A minibinder against Aeromonas hydrophila regulator of ribonuclease activity B

The starting design was a 94-residue minibinder that laid its third strand alongside a strand of its target, regulator of ribonuclease activity B from Aeromonas hydrophila subsp. hydrophila. Nothing here was measured: every structure and every effect on binding was computed.

Target sequence: MSLDMQEWREETTAIVNELLADGSNPDLEYEIEHHFACQDFDLLEKAAVDLFKAGFEVTDAEEMELDDGATIFCFDATTECKLDIETIVADIAKMLPILEKYGVDYDGWGTYFQE

Starting binder: QKNRGLTVKVKPDGVVIAASSKNFKSNRRLKNSDGTITYRVTIKDEETGNEYKLSMRGDKEKPKVTLYLNDEKILEEELTLEEIKELLLKVLNQ

Predicted structure:
């Protein structure tokens, strides 16, 4: 596992543990939103197509303004699973080679608290 | 009702881990044009539809913070990590 995957495992562990400790229901399925960004729209779209072909649901690309006024392009890929660290980490591991192919950044993930 | 399950944690590297009930939350590591990293927390309040984005960059102890409400910049200041925690708790506990 690369150093990047070790960092994402630590982040995922922290997020999942905080959700569960605060009472999020471990028996539910969660929509996990993975965030991607790139300065090049065409490269971003190619990554989105490859993620879709790999079985992920993807959103349309949107513009995002950075704090310095610069614009980047972003989209999300969504999965559904329980708050299971190994399942989420396995999905990240599938995504990273696709993103590396096009130079697209993986920014992290988010989800909803559910009781 | 107050949200008793809400935990807000601000780390020296600018990463915020907050658990929230009934809200969407994500952390992003945005790469700036100069290669530096901006940490951005996005929180969507599902009851009001308001979306908050809080960006942190620069100094680890007193970063430059930008707060957006529905993509409108409403604050840009250098804040200590404790002040960021207080700001987030105020926003999330409305």
């Amino acid at each position: 596992m690369s150093l990047d995957m070790q960092e994402w495992r630590e982040e995922t562990t922290a997020i999942v543990n905080e959700l569960l400790a605060d009472g999020s229901n471990p028996d539910l399925e969660y929509e996990i939103e993975h965030h991607f960004a790139c300065q090049d729209f065409d490269l971003l779209e190619k990554a989105a197509v490859d993620l879709f072909k790999a079985g992920f649901e993807v959103t349309d690309a949107e513009e995002m303004e950075l704090d310095d006024g610069a614009t980047i392009f972003c989209f999300d890929a969504t999965t559904e699973c329980k708050l299971d660290i190994e399942t989420i980490v396995a999905d990240i591991a599938k995504m990273l080679p696709i993103l590396e192919k096009y130079g697209v950044d993986y920014d992290g993930w988010g989800t909803y608290f559910q009781e | 009702q107050k949200n008793r399950g809400l935990t807000v944690k601000v780390k020296p590297d600018g990463v915020v881990i907050a658990a929230s009930s009934k809200n969407f939350k994500s952390n992003r590591r945005l790469k700036n044009s100069d290669g530096t990293i901006t940490y951005r927390v996005t929180i969507k309040d599902e009851e009001t539809g308001n979306e908050y984005k809080l960006s942190m960059r620069g100094d680890k102890e007193k970063p430059k913070v930008t707060l957006y409400l529905n993509d409108e910049k409403i604050l840009e200041e250098e804040l200590t990590l404790e002040e960021i925690k207080e700001l987030l708790l105020k926003v999330l506990n409305q």

The binder's K25 and R29 made backbone hydrogen bonds with the target's T111 and D107. Along that same binder strand, F24 rested against target E33 and G110 through Y112, S26 hydrogen-bonded to target H35, and L30 lay against target M64 and L66. Around them, binder R28, R29, K31 and R40 formed salt bridges with target D107, E11, D105 and D67, respectively. Each variant was compared with the baseline, meaning the best design up to that point.

1. The verdict on A18K with F24Y was reduced predicted binding. The new lysine reached target D22 and F113, and the tyrosine hydrogen-bonded to target E33. But the binder shifted, and its K25 lost the backbone bond to target T111. Disturbed strand pairing may have outweighed the new contacts, though neither change could be blamed alone.

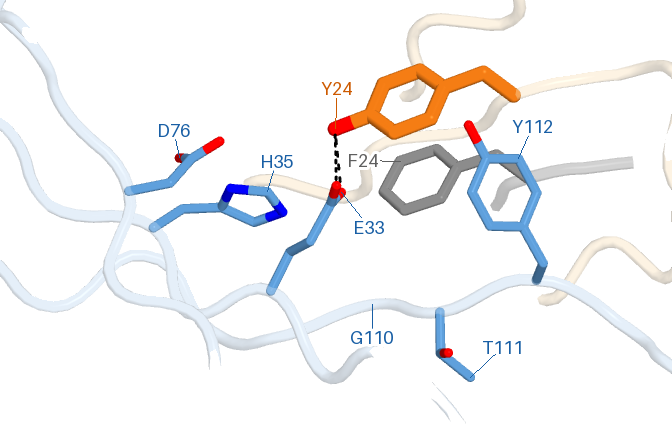
F24Y, with the old side chain gray, the new one orange, and target residues including E33, H35 and Y112 blue. Throughout, dashed lines are the polar contacts of just the one model drawn; some don't hold up in repeat predictions, and the text doesn't count them.

2. S33T, in a binder loop, weakened predicted binding. The serine had only grazed target Q39 and A70, whereas the threonine hydrogen-bonded to target D68. Elsewhere some salt bridges formed, while binder K31 lost its bridge to target D105. This mixed exchange offered no clear explanation, and the start remained the baseline.

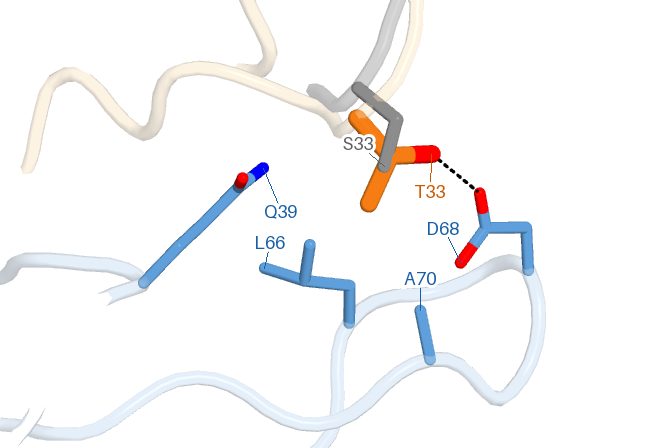
S33T beside target Q39, L66, D68 and A70.

3. Carrying S26L and R29H, the binder was expected to attach far less firmly. The serine had bonded to target H35, and the arginine had paired with target E11. Leucine has no hydroxyl, and histidine is shorter than arginine and mostly uncharged, so either could have hurt. The variant could not be placed reliably on the target, leaving its contacts unknown.

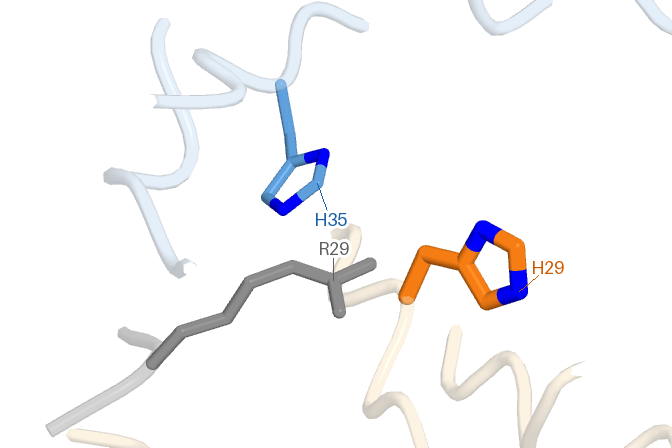
R29H with target H35, the old binder superimposed on the new pose.

4. When F24Y was introduced alone, the modelled complex was tighter. The ring kept its place against target E33 and G110 through Y112, and its hydroxyl added a hydrogen bond to E33, plausibly the source of the gain. This variant became the baseline. It also suggested that the trouble in variant 1 had involved A18K.

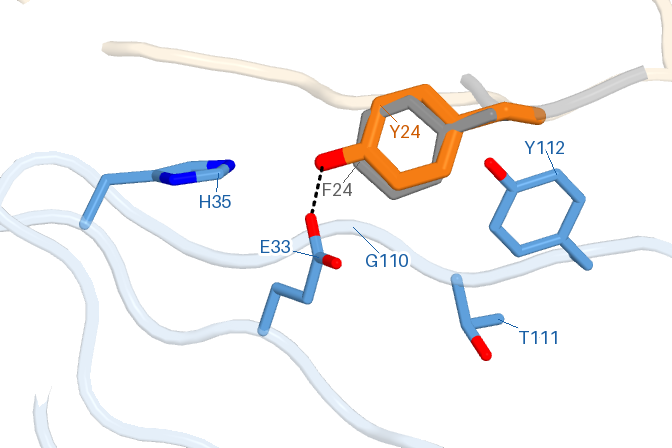
F24Y among target E33, H35, G110, T111 and Y112.

5. The predicted effect of K11R with S20A was about neutral. Binder position 11, previously without a stable contact, gained a salt bridge to target E11, but binder R29 lost its own. The alanine, meanwhile, kept little of the serine's contact with target F113. Gains and losses may have cancelled, and neither change was kept.

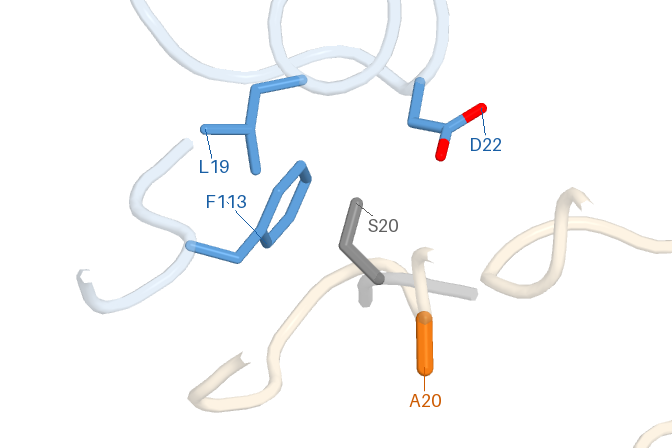
S20A near target L19, D22 and F113.

6. After G5K and T7I, the binder showed a loss in computed affinity. The lysine merely brushed target D22, and the isoleucine replaced a hydrogen bond to that carboxylate with a nonpolar contact. Binder N23 also lost its backbone bond to target F113. Either lost bond could have mattered, and the two changes were not tested apart.

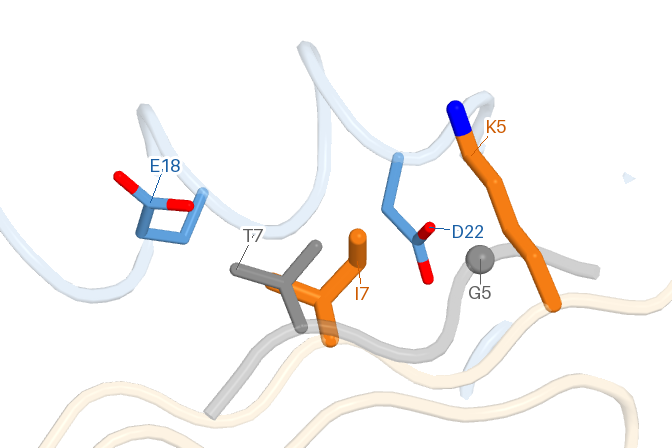
T7I and G5K with target E18 and D22.

7. For S20A, Y24F and K44R together, the verdict was greatly reduced predicted binding. Binder positions 20 and 44 lost touch with target F113 and Y112, respectively, and the phenylalanine could not hydrogen-bond to target E33. The binder also moved, giving up backbone bonds to target T111 and F113. That partial unzipping probably contributed to the size of the loss.

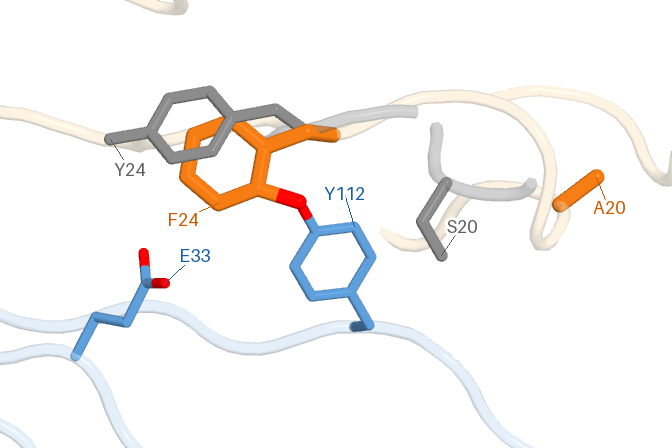
Y24F and S20A with target E33 and Y112, the old binder overlaid on the new pose.

8. S20A by itself weakened modelled binding. The serine had rested against target F113, which the alanine scarcely reached, and binder N27 lost its backbone bond to target W109. The serine may have helped seat this loop, and K11R may have offset its removal in variant 5. The baseline still carried only F24Y.

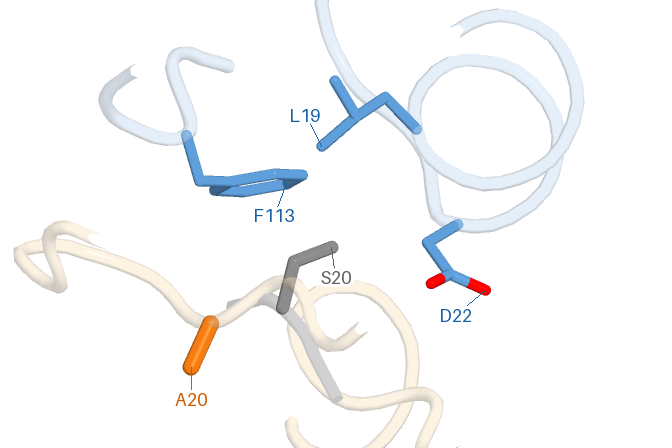
S20A alongside target L19, D22 and F113.

9. Carrying Y24F, K25V and Y39R, the binder was predicted to attach more firmly. Its R39 formed a salt bridge with target E11 where the tyrosine had made no lasting contact, although its R29 lost that partner. The valine kept the backbone bond to target T111, and the phenylalanine kept its packing without the hydrogen bond to target E33. Binder V15 also settled against E11 and I15 on the target helix. No single change could take the credit, and all three entered the baseline.

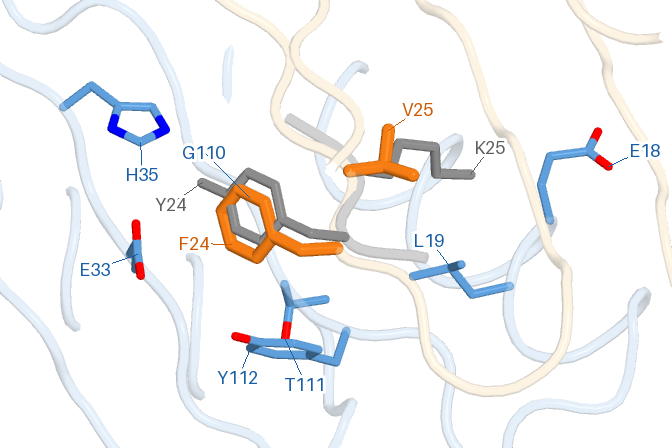
Y24F and K25V with target residues including L19, E33, T111 and Y112.

10. When F24Y and R57K were introduced, the modelled complex was about as tight as the baseline. The tyrosine hydrogen-bonded to target E33 and H35, while neither residue at binder position 57 made a consistent contact. The hydroxyl's earlier benefit thus seemed to depend on the surrounding sequence, and the baseline kept F24 and R57.

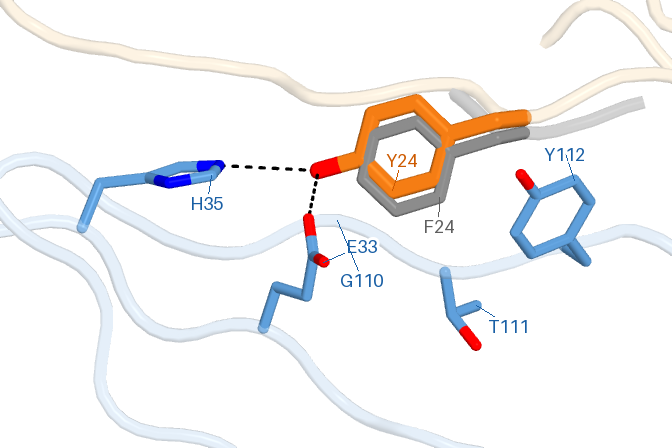
F24Y against target E33, H35 and G110 through Y112.

11. The effect of R39K on predicted binding was neutral. Lysine made the same salt bridge to target E11 as arginine, suggesting that a positive charge on a long side chain was enough here. The arginine stayed.

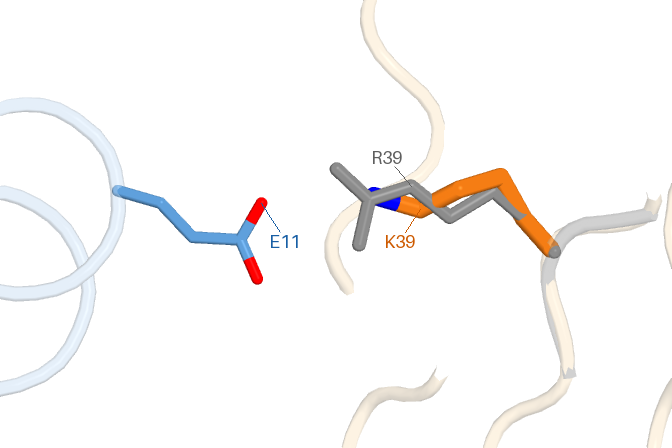
R39K beside target E11.

12. After E46K, computed affinity fell below the baseline. The lysine still lay against target Y112 but lacked the glutamate's hydrogen bond, and binder V15 and A19 lost contact with target I15 and D22. Variant 4 had improved despite losing that same hydrogen bond, so the cost may instead have come from accommodating the lysine.

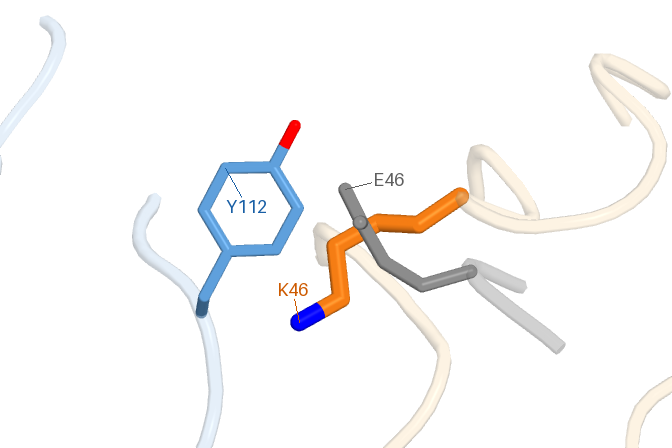
E46K next to target Y112.

13. With S26T, the binder was expected to hold the target far less firmly. The threonine kept the serine's contacts with target H35 and even added a hydrogen bond to the backbone of target G110. Yet binder N23 and V25 lost their backbone bonds to target F113 and T111. One extra methyl group, it seemed, crowded this site enough to pry the strands apart.

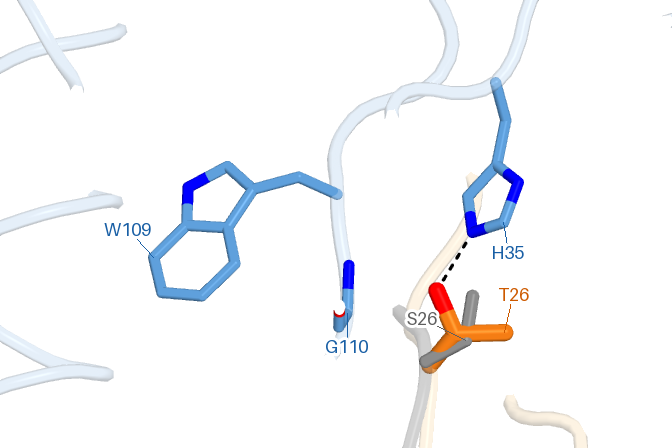
S26T among target H35, W109 and G110.

14. K9E with E46P left predicted binding about as it was. The glutamate gave up salt bridges to target E18 and D22 and sat near the like charge of E18, while the proline lost contact with target Y112. Binder I17 and R29 did gain contacts with target L19 and E11, but the contacts did not readily explain such tolerance. Neither change was carried forward.

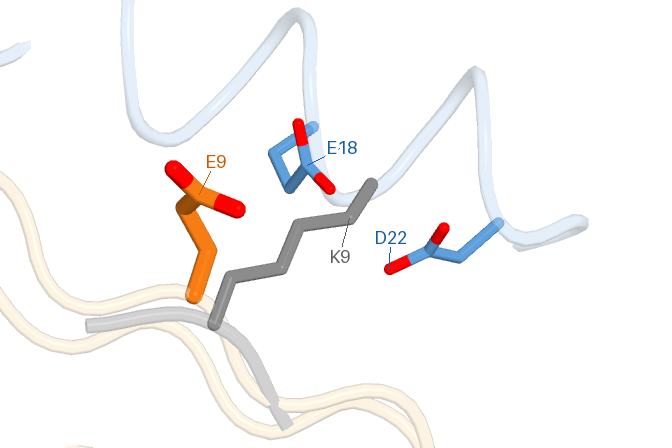
K9E with target E18 and D22.

15. The verdict on S21V was a reduction in predicted binding. Serine and valine alike only skimmed target F113, and the few differences elsewhere gave no clear cause. A branched, nonpolar side chain may simply have suited this binder loop less well.

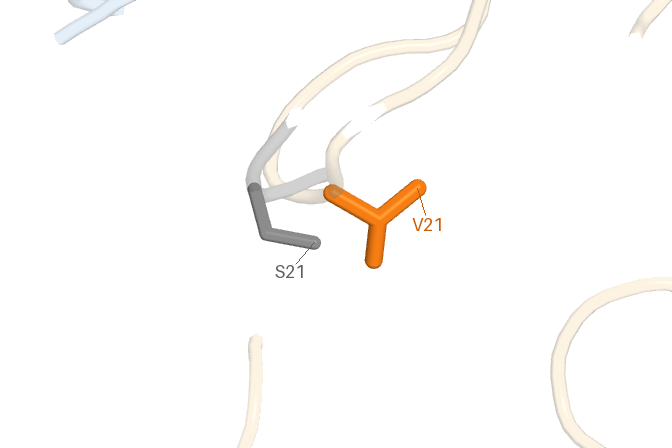
S21V, with no target residue near enough to be drawn.

16. When T38N was introduced, the modelled complex was essentially no tighter or weaker. The asparagine hydrogen-bonded to target D67, which the threonine had hardly reached. Such a bond may do little more than replace one to water, and the baseline stood.

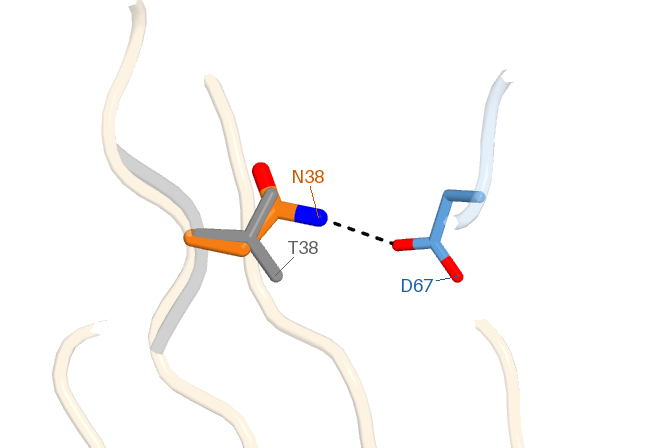
T38N beside target D67.

17. The effect of N23L with S33T on predicted binding was positive. The leucine preserved the backbone bond to target F113. The threonine kept a hydrogen bond to target D68, though not the additional one made by the serine's backbone, and binder I17 gained contact with target L19. Leucine favors strand geometry more than asparagine does, which may have helped. But S33T had been tested alone only on a different baseline, so the credit stayed with the pair, and both were kept.

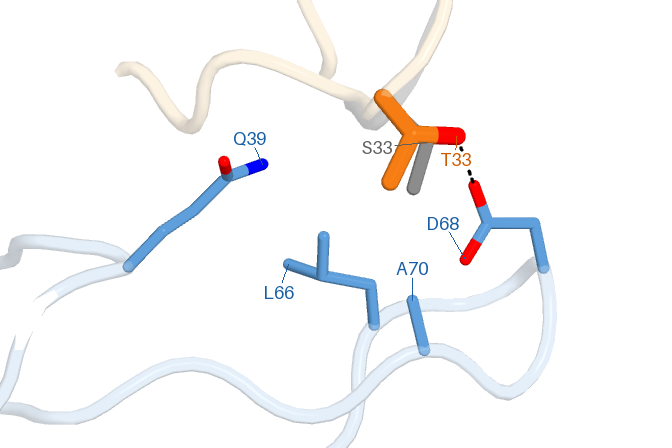
S33T near target Q39, L66, D68 and A70.

That variant was the best overall, with a confidently modelled interface and far better predicted binding than the start. It carried N23L, K25V, S33T and Y39R, with position 24 back at phenylalanine.

Final binder: QKNRGLTVKVKPDGVVIAASSKLFVSNRRLKNTDGTITRRVTIKDEETGNEYKLSMRGDKEKPKVTLYLNDEKILEEELTLEEIKELLLKVLNQ

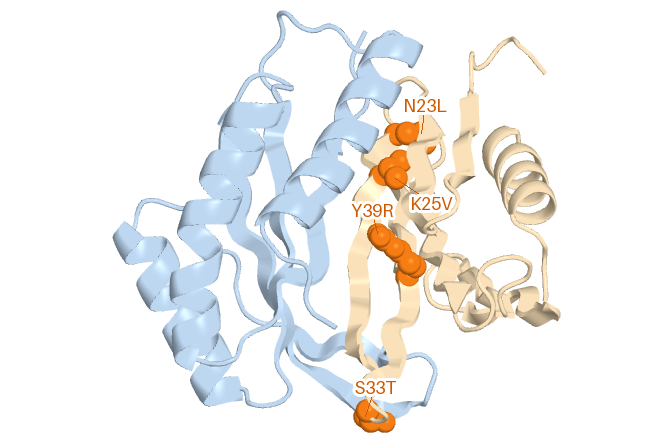
The whole final complex, with the target pale blue, the binder pale orange, and side chains that differ from the start as orange spheres.

So what did this target want? Above all, the predictions favored intact strand pairing, with binder positions 23, 25, 27 and 29 bonded through the backbone to target F113, T111, W109 and D107. On that binder strand they favored an aromatic ring at 24, either phenylalanine or tyrosine, and a small serine at 26 facing target H35. The best design also retained R28 against target D107 and L30 against target M64 and L66, though neither was varied.

Around the strand, the favored design met the acidic target with basic and polar groups: arginine at binder position 39 for target E11, with lysine serving equally, threonine at 7 for target D22, and binder R40, S55, R57 and Y68 around target D67. Its nonpolar V15 and I17 covered the target helix. The predictions argued against threonine at binder position 26 and, as single changes, alanine at 20, valine at 21 and lysine at 46. More broadly, they disfavored gaining a side-chain contact at the expense of the backbone bonds between the strands.